Student: The target is a flavin reductase like domain-containing protein from Sharpea: MEFDMNVFDCFVNQALLGVGDKEHFNAMTIGWGALGTMWSKPCCTVYVRHSRYTHELLEDNDIFTVSFFEPKYKKNMVVYGQKSGRDTDKEAISGFTLEKKGEGVGFKEAKKTLVCRKLYKQTLDTKLMPQDIVEKHYPDGNVHDMYIAEVLEIID

The starting design is a 64-residue minibinder: FDFDETLEEQLEELREEGYSEEFVEDFREFMEFIKKNAPKSFLTPENLKELMDMFIEFLADNDQ

Folding the sequences together gives this model.
């Protein structure tokens, strides 16, 4: 299993988190993440605010995907930043095509897809953060849950 | 509701807030893409506002 992107910036402006099956699917833009080894497994860590619709879908799904795109797809990806898009057909607007990726659902247009199975979730505790981070990212208390997942497959 | 007029107001708002002309032009291109590809019923003042906010959040702030 090889990963050939710079892990310090690979999530920035080029990643979508996808959850669900083709009938009940949602994706959101992400800008944070981590890749590494935990519990002797290749793992991916993602962060999802409680306010996002994707957070609700993660409650009912063990599998999620992280899809990475070439720069030419940036405007297509911004469509998935829509927070109120519960009933919006984002694929119709973006032009992306949903596609089965191992045990998950991703995008035909992605250059790389991580297929992930959740192992652990933790609500971030702002009492454990420097105050400047809390003030910048959590002024209204809308914290992220951190998800640690096993990377089952990397699909190019 | 006038999409083109609203877009011009949004572009000027971005300039007044200090965004570069490159960022402003990227936002124009994004909104023209949306205008071309979205159904007319999606093009509302509320959705255009949300689109501007998420463009800023994704490309400037990286806090999703």
């Amino acid at each position: 299993m090889e990963f050939d992107m710079n892990v310090f910036d690979c999530f920035v402006n080029q990643a979508l988190l996808g959850v669900g099956d083709k009938e009940h699917f949602n994706a959101m833009t992400i800008g944070w993440g981590a890749l590494g080894t935990m519990w002797s497994k290749p793992c991916c860590t993602v962060y999802v605010r409680h306010s996002r619709y994707t957070h609700e879908l993660l409650e009912d799904n063990d599998i999620f995907t992280v899809s990475f795109f070439e720069p030419k797809y940036k405007k297509n990806m911004v469509v998935y930043g829509q927070k109120s898009g519960r009933d919006t057909d984002k694929e119709a607007i973006s032009g992306f095509t949903l596609e089965k990726k191992g045990e998950g659902v991703g995008f035909k247009e992605a250059k790389k897809t991580l297929v992930c199975r959740k192992l652990y979730k933790q609500t971030l505790d702002t009492k454990l953060m420097p105050q400047d981070i809390v003030e910048k990212h959590y002024p209204d208390g809308n914290v992220h849950d951190m998800y640690i997942a096993e990377v089952l497959e990397i699909i190019d | 509701f006038d999409f083109d007029e609203t877009l011009e107001e949004q572009l000027e708002e971005l300039r007044e807030e200090g965004y570069s002309e490159e960022f402003v032009e990227d936002f124009r291109e994004f909104m023209e893409f949306i205008k071309k590809n979205a159904p007319k019923s999606f093009l509302t003042p509320e959705n255009l506002k949300e689109l501007m906010d998420m463009f800023i959040e994704f490309l400037a702030d990286n806090d999703q």

How does it sit?

Tutor: Every structure and outcome here is computed, not measured. The binder's second helix lays F30 and F33 against the target helix carrying K75, and the following loop covers the target's I93. Its third helix runs past target residues V78 to S84, and its tail reaches the target's I30 and R49. From here on, edited residues are the binder's, and whatever they touch is the target's.

Student: The first step is F30W+E50A+F58Y+D63N. F30 rests on K75 and V78, E50 hydrogen-bonds to S84, F58 touches N13, T29, M77 and V78, and D63 pairs with R49. What happens?

Tutor: Predicted binding is essentially unchanged, so the starting design remains the current lead. The pose shifts: A50 and N63 disengage and Y58 keeps only V78. New bonds, from W30 to the K75 backbone and binder D61 to K83, may compensate.

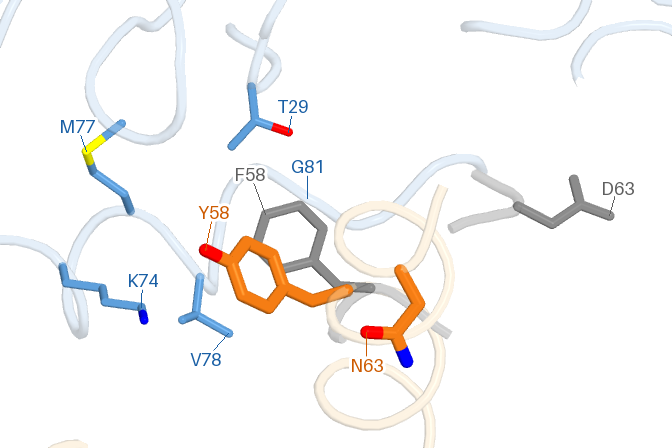
F58Y and D63N near target T29, M77 and V78, with the old binder overlaid on the new pose, old side chains gray, new ones orange and target residues blue. Each close-up shows one of several predicted models, with close polar atoms joined by dashes; the text goes by what most predictions agree on, which may be fewer bonds.

Student: What about F42Y+L59Y+Q64N? F42 lies against Q82, T88 and I93, L59 against K74, and Q64 meets I30 and R52.

Tutor: That is a better predicted binder and becomes the current lead. Y42 keeps only I93, Y59 stays on K74, and N64 hydrogen-bonds to the backbone of G31, W32 and Y47. The amide may anchor the tail, though no edit is isolated.

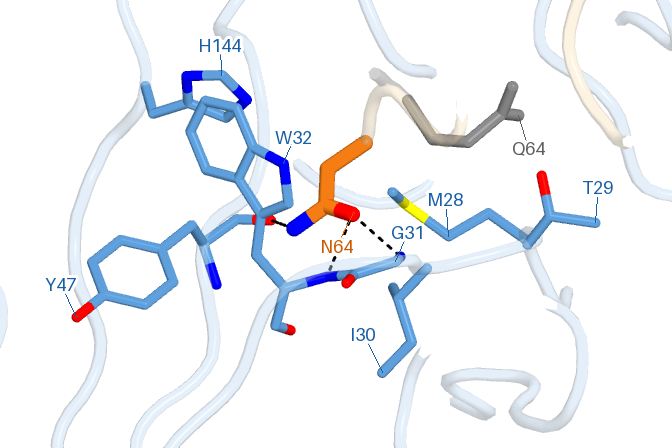
Q64N beside target I30, G31, W32 and Y47.

Student: And E29D+F33Y+P39I+Y42L? E29 has no steady partner, F33 touches K75 and N76, P39 touches A92, and Y42 touches I93.

Tutor: A large predicted loss. The binder no longer settles into a reliable position, so contacts cannot explain it.

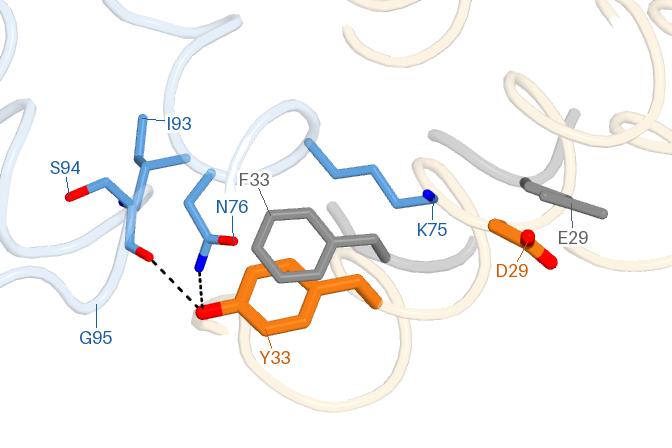
F33Y and E29D near target K75 and N76.

Student: N37R? That asparagine, in the second helix, only grazes A92 and I93.

Tutor: It is predicted to be helpful and is carried forward. R37 lies against I93 and hydrogen-bonds to its backbone, probably thanks to its longer reach. Binder Y42 also gains a hydrogen bond to Q82.

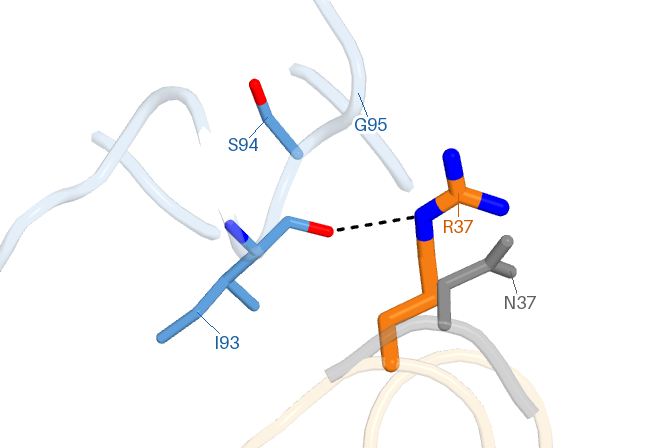
N37R beside target I93 and S94.

Student: F30V+Y42M+M54E? F30 covers K75 and V78, Y42 spans Q82, T88 and I93, and M54 sits on V78, V79, G81 and Q82.

Tutor: Predicted affinity is much lower. V30 keeps both partners, but M42 retains only I93, and E54 only Q82. A carboxylate plausibly suits the valine patch poorly, though the other edits may contribute.

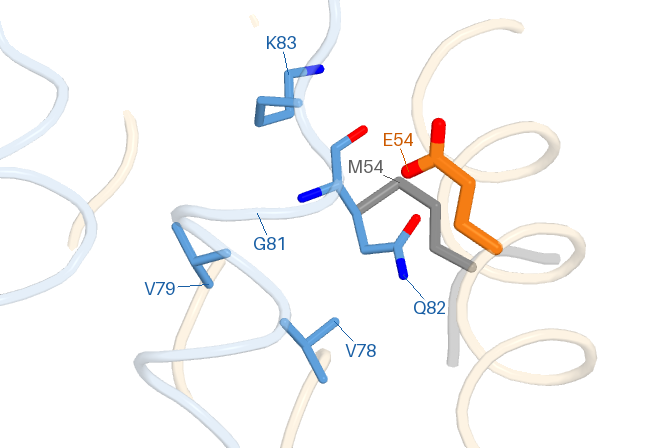
M54E near target V78, V79, G81 and Q82.

Student: F33S+Y42V+M54N changes 42 and 54 again, along with F33, now on K75, N76 and S94.

Tutor: It is a poorer predicted binder. S33 loses touch, and V42 trades Q82 and T88 for A92. N54 hydrogen-bonds to S84 and nearby backbone, which apparently cannot make up for removing two aromatic rings.

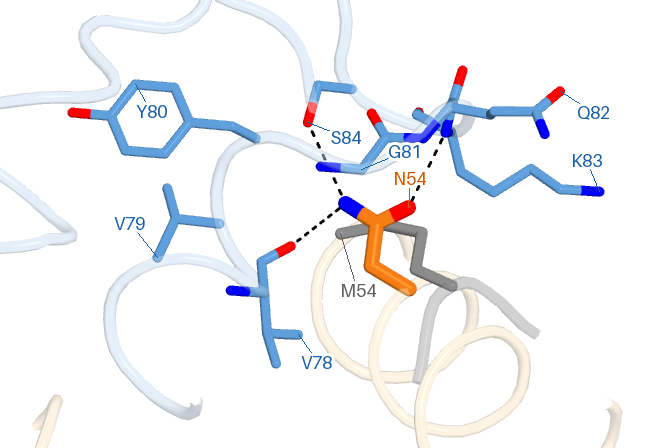
M54N among target V78, Q82, K83 and S84.

Student: Y42F+M54A removes the hydroxyl bonded to Q82 and the methionine lying over the valines. How does it fare?

Tutor: Predicted binding is improved, making this the current lead. F42 touches Q82, D89 and I93, A54 touches just G81, and binder L51 reaches V79. A small residue may let the third helix sit closer, but the edits share the credit.

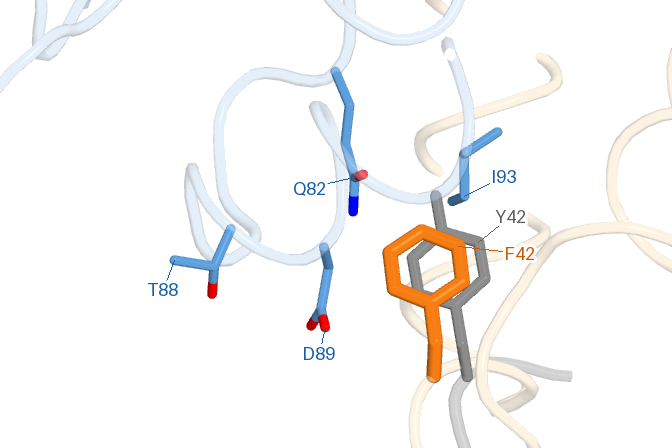
Y42F beside target Q82, D89 and I93.

Student: F30H alone, swapping the ring on K75 and V78?

Tutor: That is predicted to be very harmful. H30 keeps V78 but loses K75. A polar ring may be a poor match for the valine and the lysine's hydrocarbon stem.

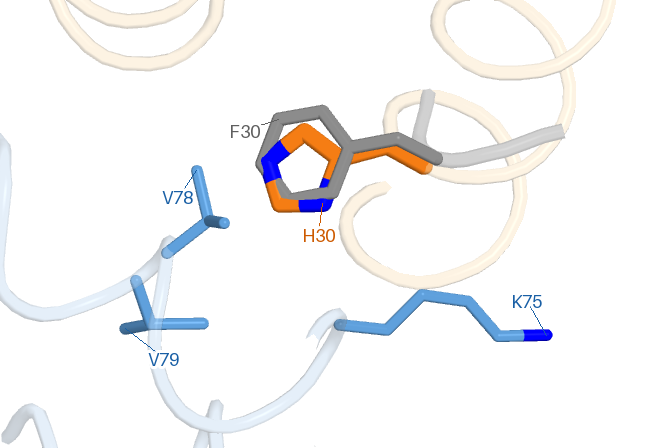
F30H near target K75 and V78.

Student: F30M+F33W+A38I? Both phenylalanines flank K75, and A38, in the loop, touches I93.

Tutor: The result is a much poorer predicted binder. All three keep their partners, while binder R37 stops resting on I93 and binder F42 leaves Q82 and D89. Extra bulk at 33 or 38 may displace the loop.

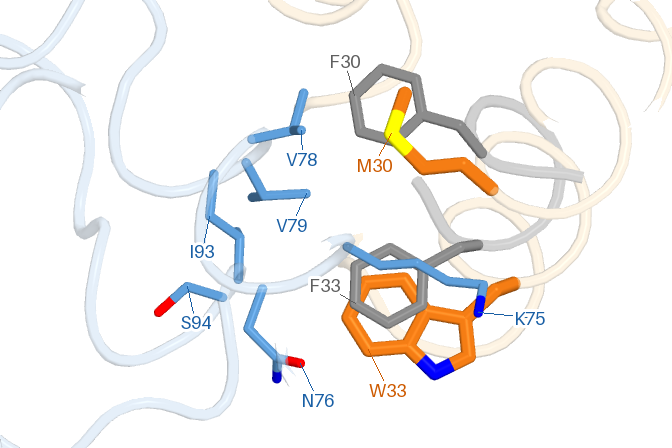
F33W and F30M near target K75, N76 and V78.

Student: What does F33L do by itself, where the ring lies on K75 and N76?

Tutor: Predicted binding is reduced. L33 only brushes K75, N76 and I93, suggesting that leucine lacks the reach and flat face to cover this spot.

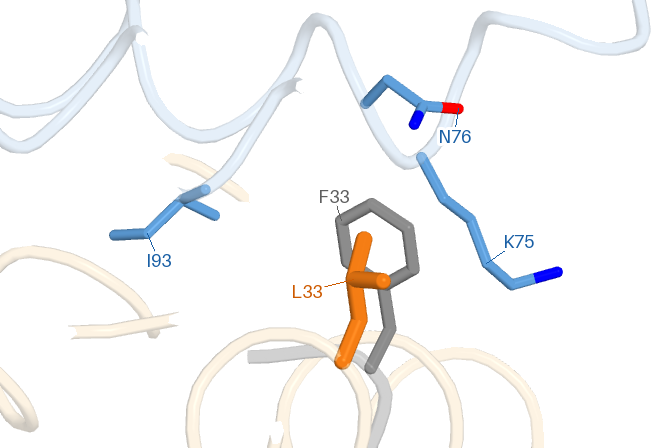
F33L near target K75, N76 and I93.

Student: L11M+E50D+Y59W+D63A? L11 is off the interface, E50 bonds to Q82 and S84, Y59 touches K74, and D63 forms a salt bridge with R49.

Tutor: A predicted loss. D50 still bonds to S84 but not Q82, W59 spreads onto K75 and V78, and A63 meets T29, I30 and G31. Binder R37 and N47 lose hydrogen bonds to I93 and Q82, so the shorter acid or larger ring may disturb the fit.

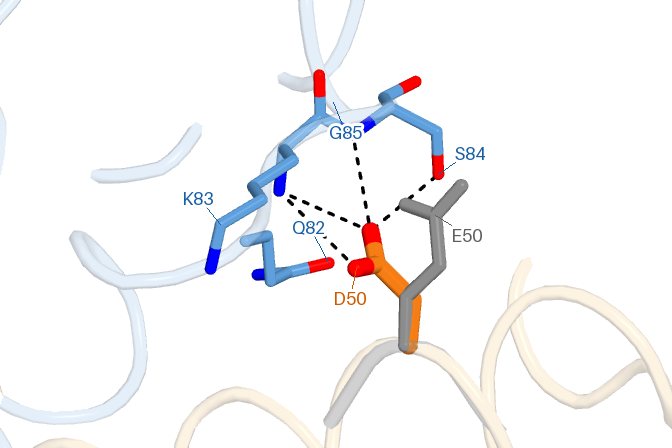
E50D beside target Q82, K83 and S84.

Student: E29D+A54H? E29 skims K75, and A54 sits on G81.

Tutor: Predicted binding is sharply reduced. D29 still skims K75. H54 bonds to T29 and adds V78, but binder L51 leaves V79, so the ring may wedge the helix away.

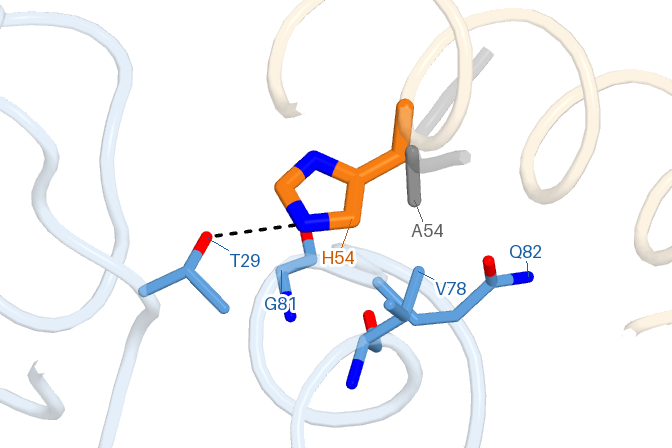
A54H among target T29, V78 and G81.

Student: F30T+F42Y+D61G+D63A? F30 is on K75 and V78, F42 on Q82, D89 and I93, D61 has no steady partner, and D63 pairs with R49.

Tutor: This is a predicted gain, and all four enter the current lead. T30 keeps both partners, so a ring is not essential there, and Y42 bonds to Q82. A63 lies on T29 and I30, with a backbone-to-backbone hydrogen bond to G31, while G61 hardly touches anything. Flexible glycine may help the tail settle, though individual contributions are unknown.

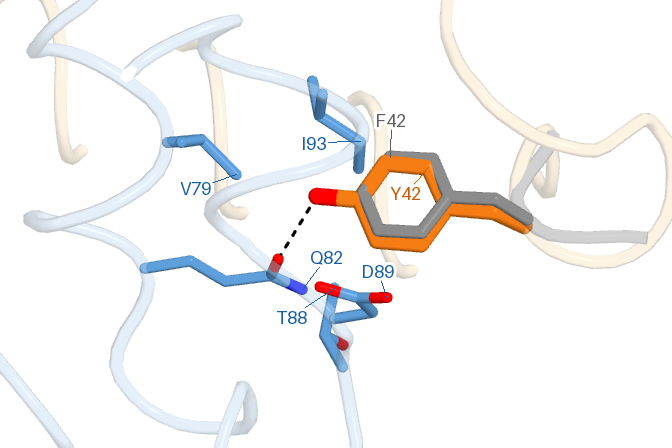
F42Y beside target Q82, T88 and I93.

Student: N64G? The terminal asparagine now rests on W32 and H144.

Tutor: It is predicted to be harmless, but the lead keeps N64. G64 instead makes a backbone hydrogen bond with R49, so the side chain seems dispensable in this tail.

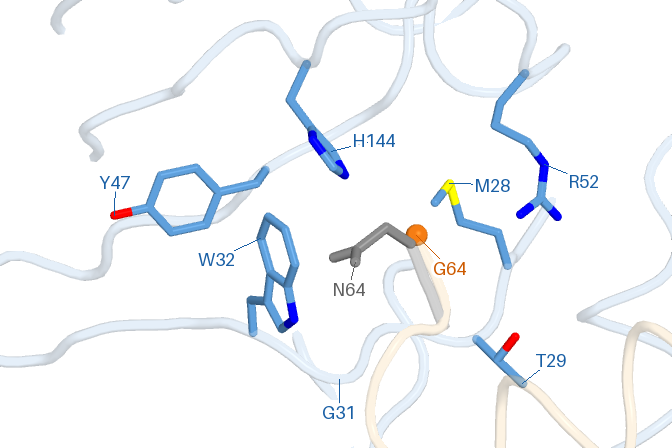
N64G near target W32 and H144.

Student: E5K+F33M+E50D+Y59W? E5 contacts nothing steadily, F33 covers K75, N76 and S94, E50 holds Q82 and S84, and Y59 meets K74.

Tutor: Predicted affinity is lower. M33 loses S94, W59 again spreads out, and both D50 and binder N47 lose hydrogen bonds to Q82. E50D+Y59W has now appeared in two predicted losses, but the pair is never separated.

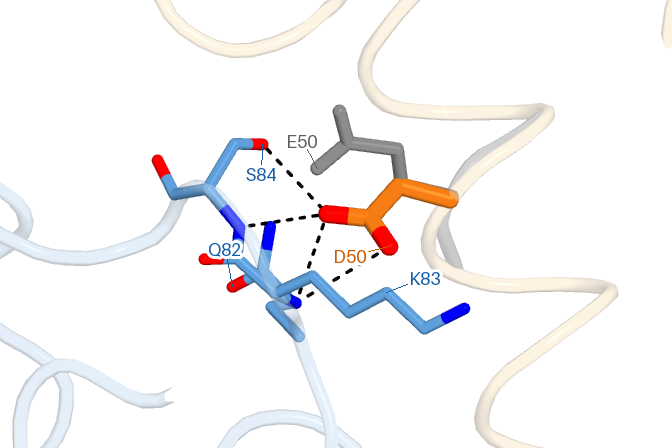
E50D near target Q82, K83 and S84.

Student: R37E reverses the charge of the residue that lies on I93 and bonds to its backbone. Does that matter?

Tutor: Predicted binding is about the same, and R37 stays. E37 loses the hydrogen bond but still rests on I93, suggesting that a long stem matters more than charge.

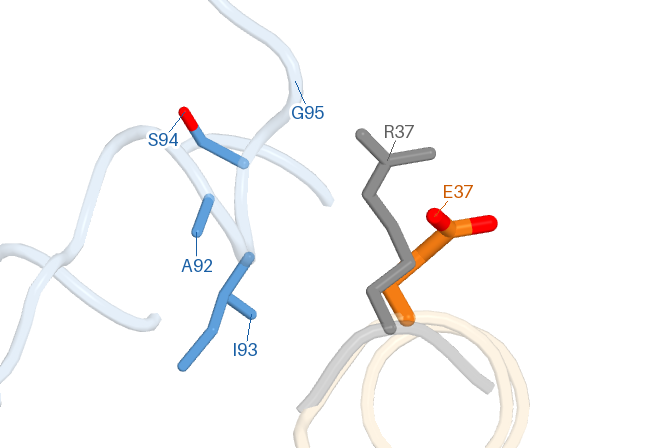
R37E beside target I93 and S94.

Student: I34N+E57Q+F58Y+G61H? I34 touches I93, E57 pairs with K83, F58 meets N13, T29, K74 and M77, and G61 grazes V12, G31 and W32.

Tutor: That brings a steep predicted loss. N34 keeps I93, Q57 gives up the salt bridge, Y58 moves to T29 and I30, and H61 merely grazes V12. Binder A63 loses its hold on T29 through G31, perhaps because the larger residues crowd the tail.

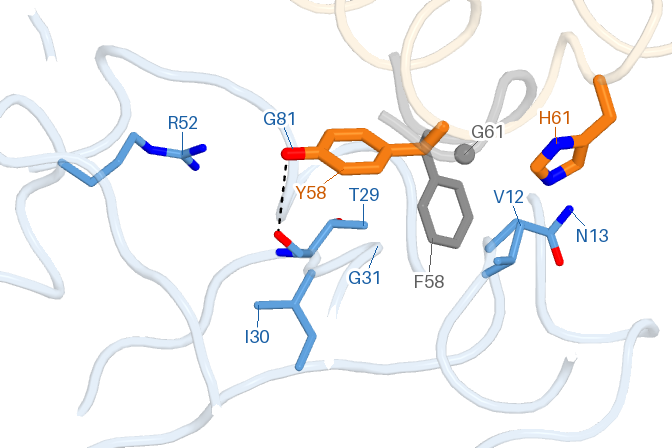
F58Y and G61H near target V12, T29, I30 and G31.

Student: R37I+E50L+A63T? R37 bonds to I93, E50 to Q82 and S84, and A63 to G31.

Tutor: Predicted affinity is far lower. T63 bonds to the G31 and W32 backbone, but I37 and L50 only make nonpolar contact, and binder E57 parts from K83. Leucine at that polar loop is a suspect, although alanine there was tolerated in the first step's shifted pose.

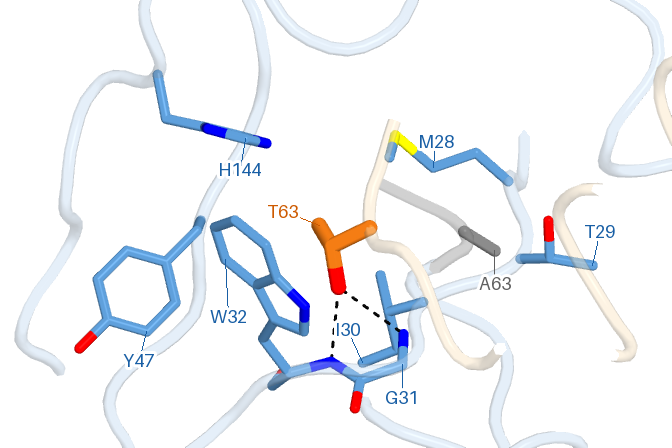
A63T beside target I30, G31, W32 and Y47.

Student: F33M+R37N? F33 lies on K75, N76 and S94, and R37 on I93.

Tutor: It is predicted to be harmful. M33 again loses S94, while N37 preserves both the contact and the hydrogen bond with I93. That points toward the missing ring, though arginine also outperformed asparagine earlier.

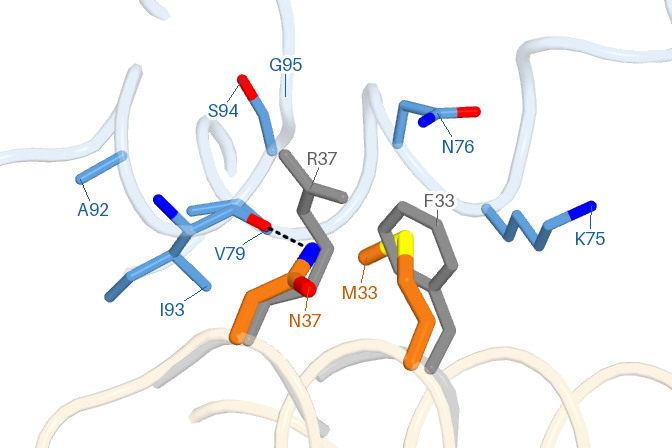
F33M and R37N near target K75, N76, I93 and S94.

Student: Which design is best overall?

Tutor: The lead from step 13, a far better predicted binder than the start, with a confidently modelled interface. It carries F30T+N37R+F42Y+M54A+L59Y+D61G+D63A+Q64N: FDFDETLEEQLEELREEGYSEEFVEDFRETMEFIKKRAPKSYLTPENLKELMDAFIEFYAGNAN

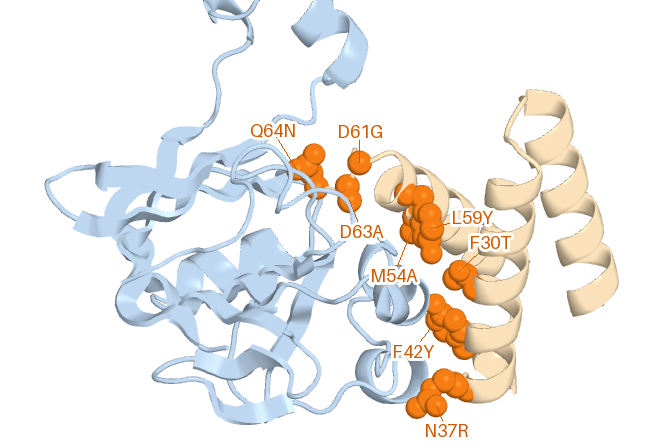
The whole final complex, target pale blue and binder pale orange, with side chains that differ from the start as orange spheres.

Student: So what does this target want from a binder?

Tutor: The predictions favor phenylalanine at binder position 33, against the target's K75 and N76; every design replacing it fares worse. They favor threonine or phenylalanine at 30 over the target's K75 and V78, a long side chain at 37 on I93, and an aromatic ring at 42 between Q82 and I93.

Along the third helix, with less certainty because edits came in groups, they favor glutamate at 50 for the target's Q82 and S84, alanine at 54 against G81, and keeping the binder's E57, F58 and Y59 beside K83, M77 and K74 respectively. Small residues at 61 and 63 appear to suit the tail's path along the target's T29 to G31, while 64 tolerates glycine.

They argue against histidine at 30 and, more tentatively, polar residues at 54 or extra bulk at 38 and 61. Added contacts alone are a poor guide, since several edits make new hydrogen bonds in designs whose predicted binding falls.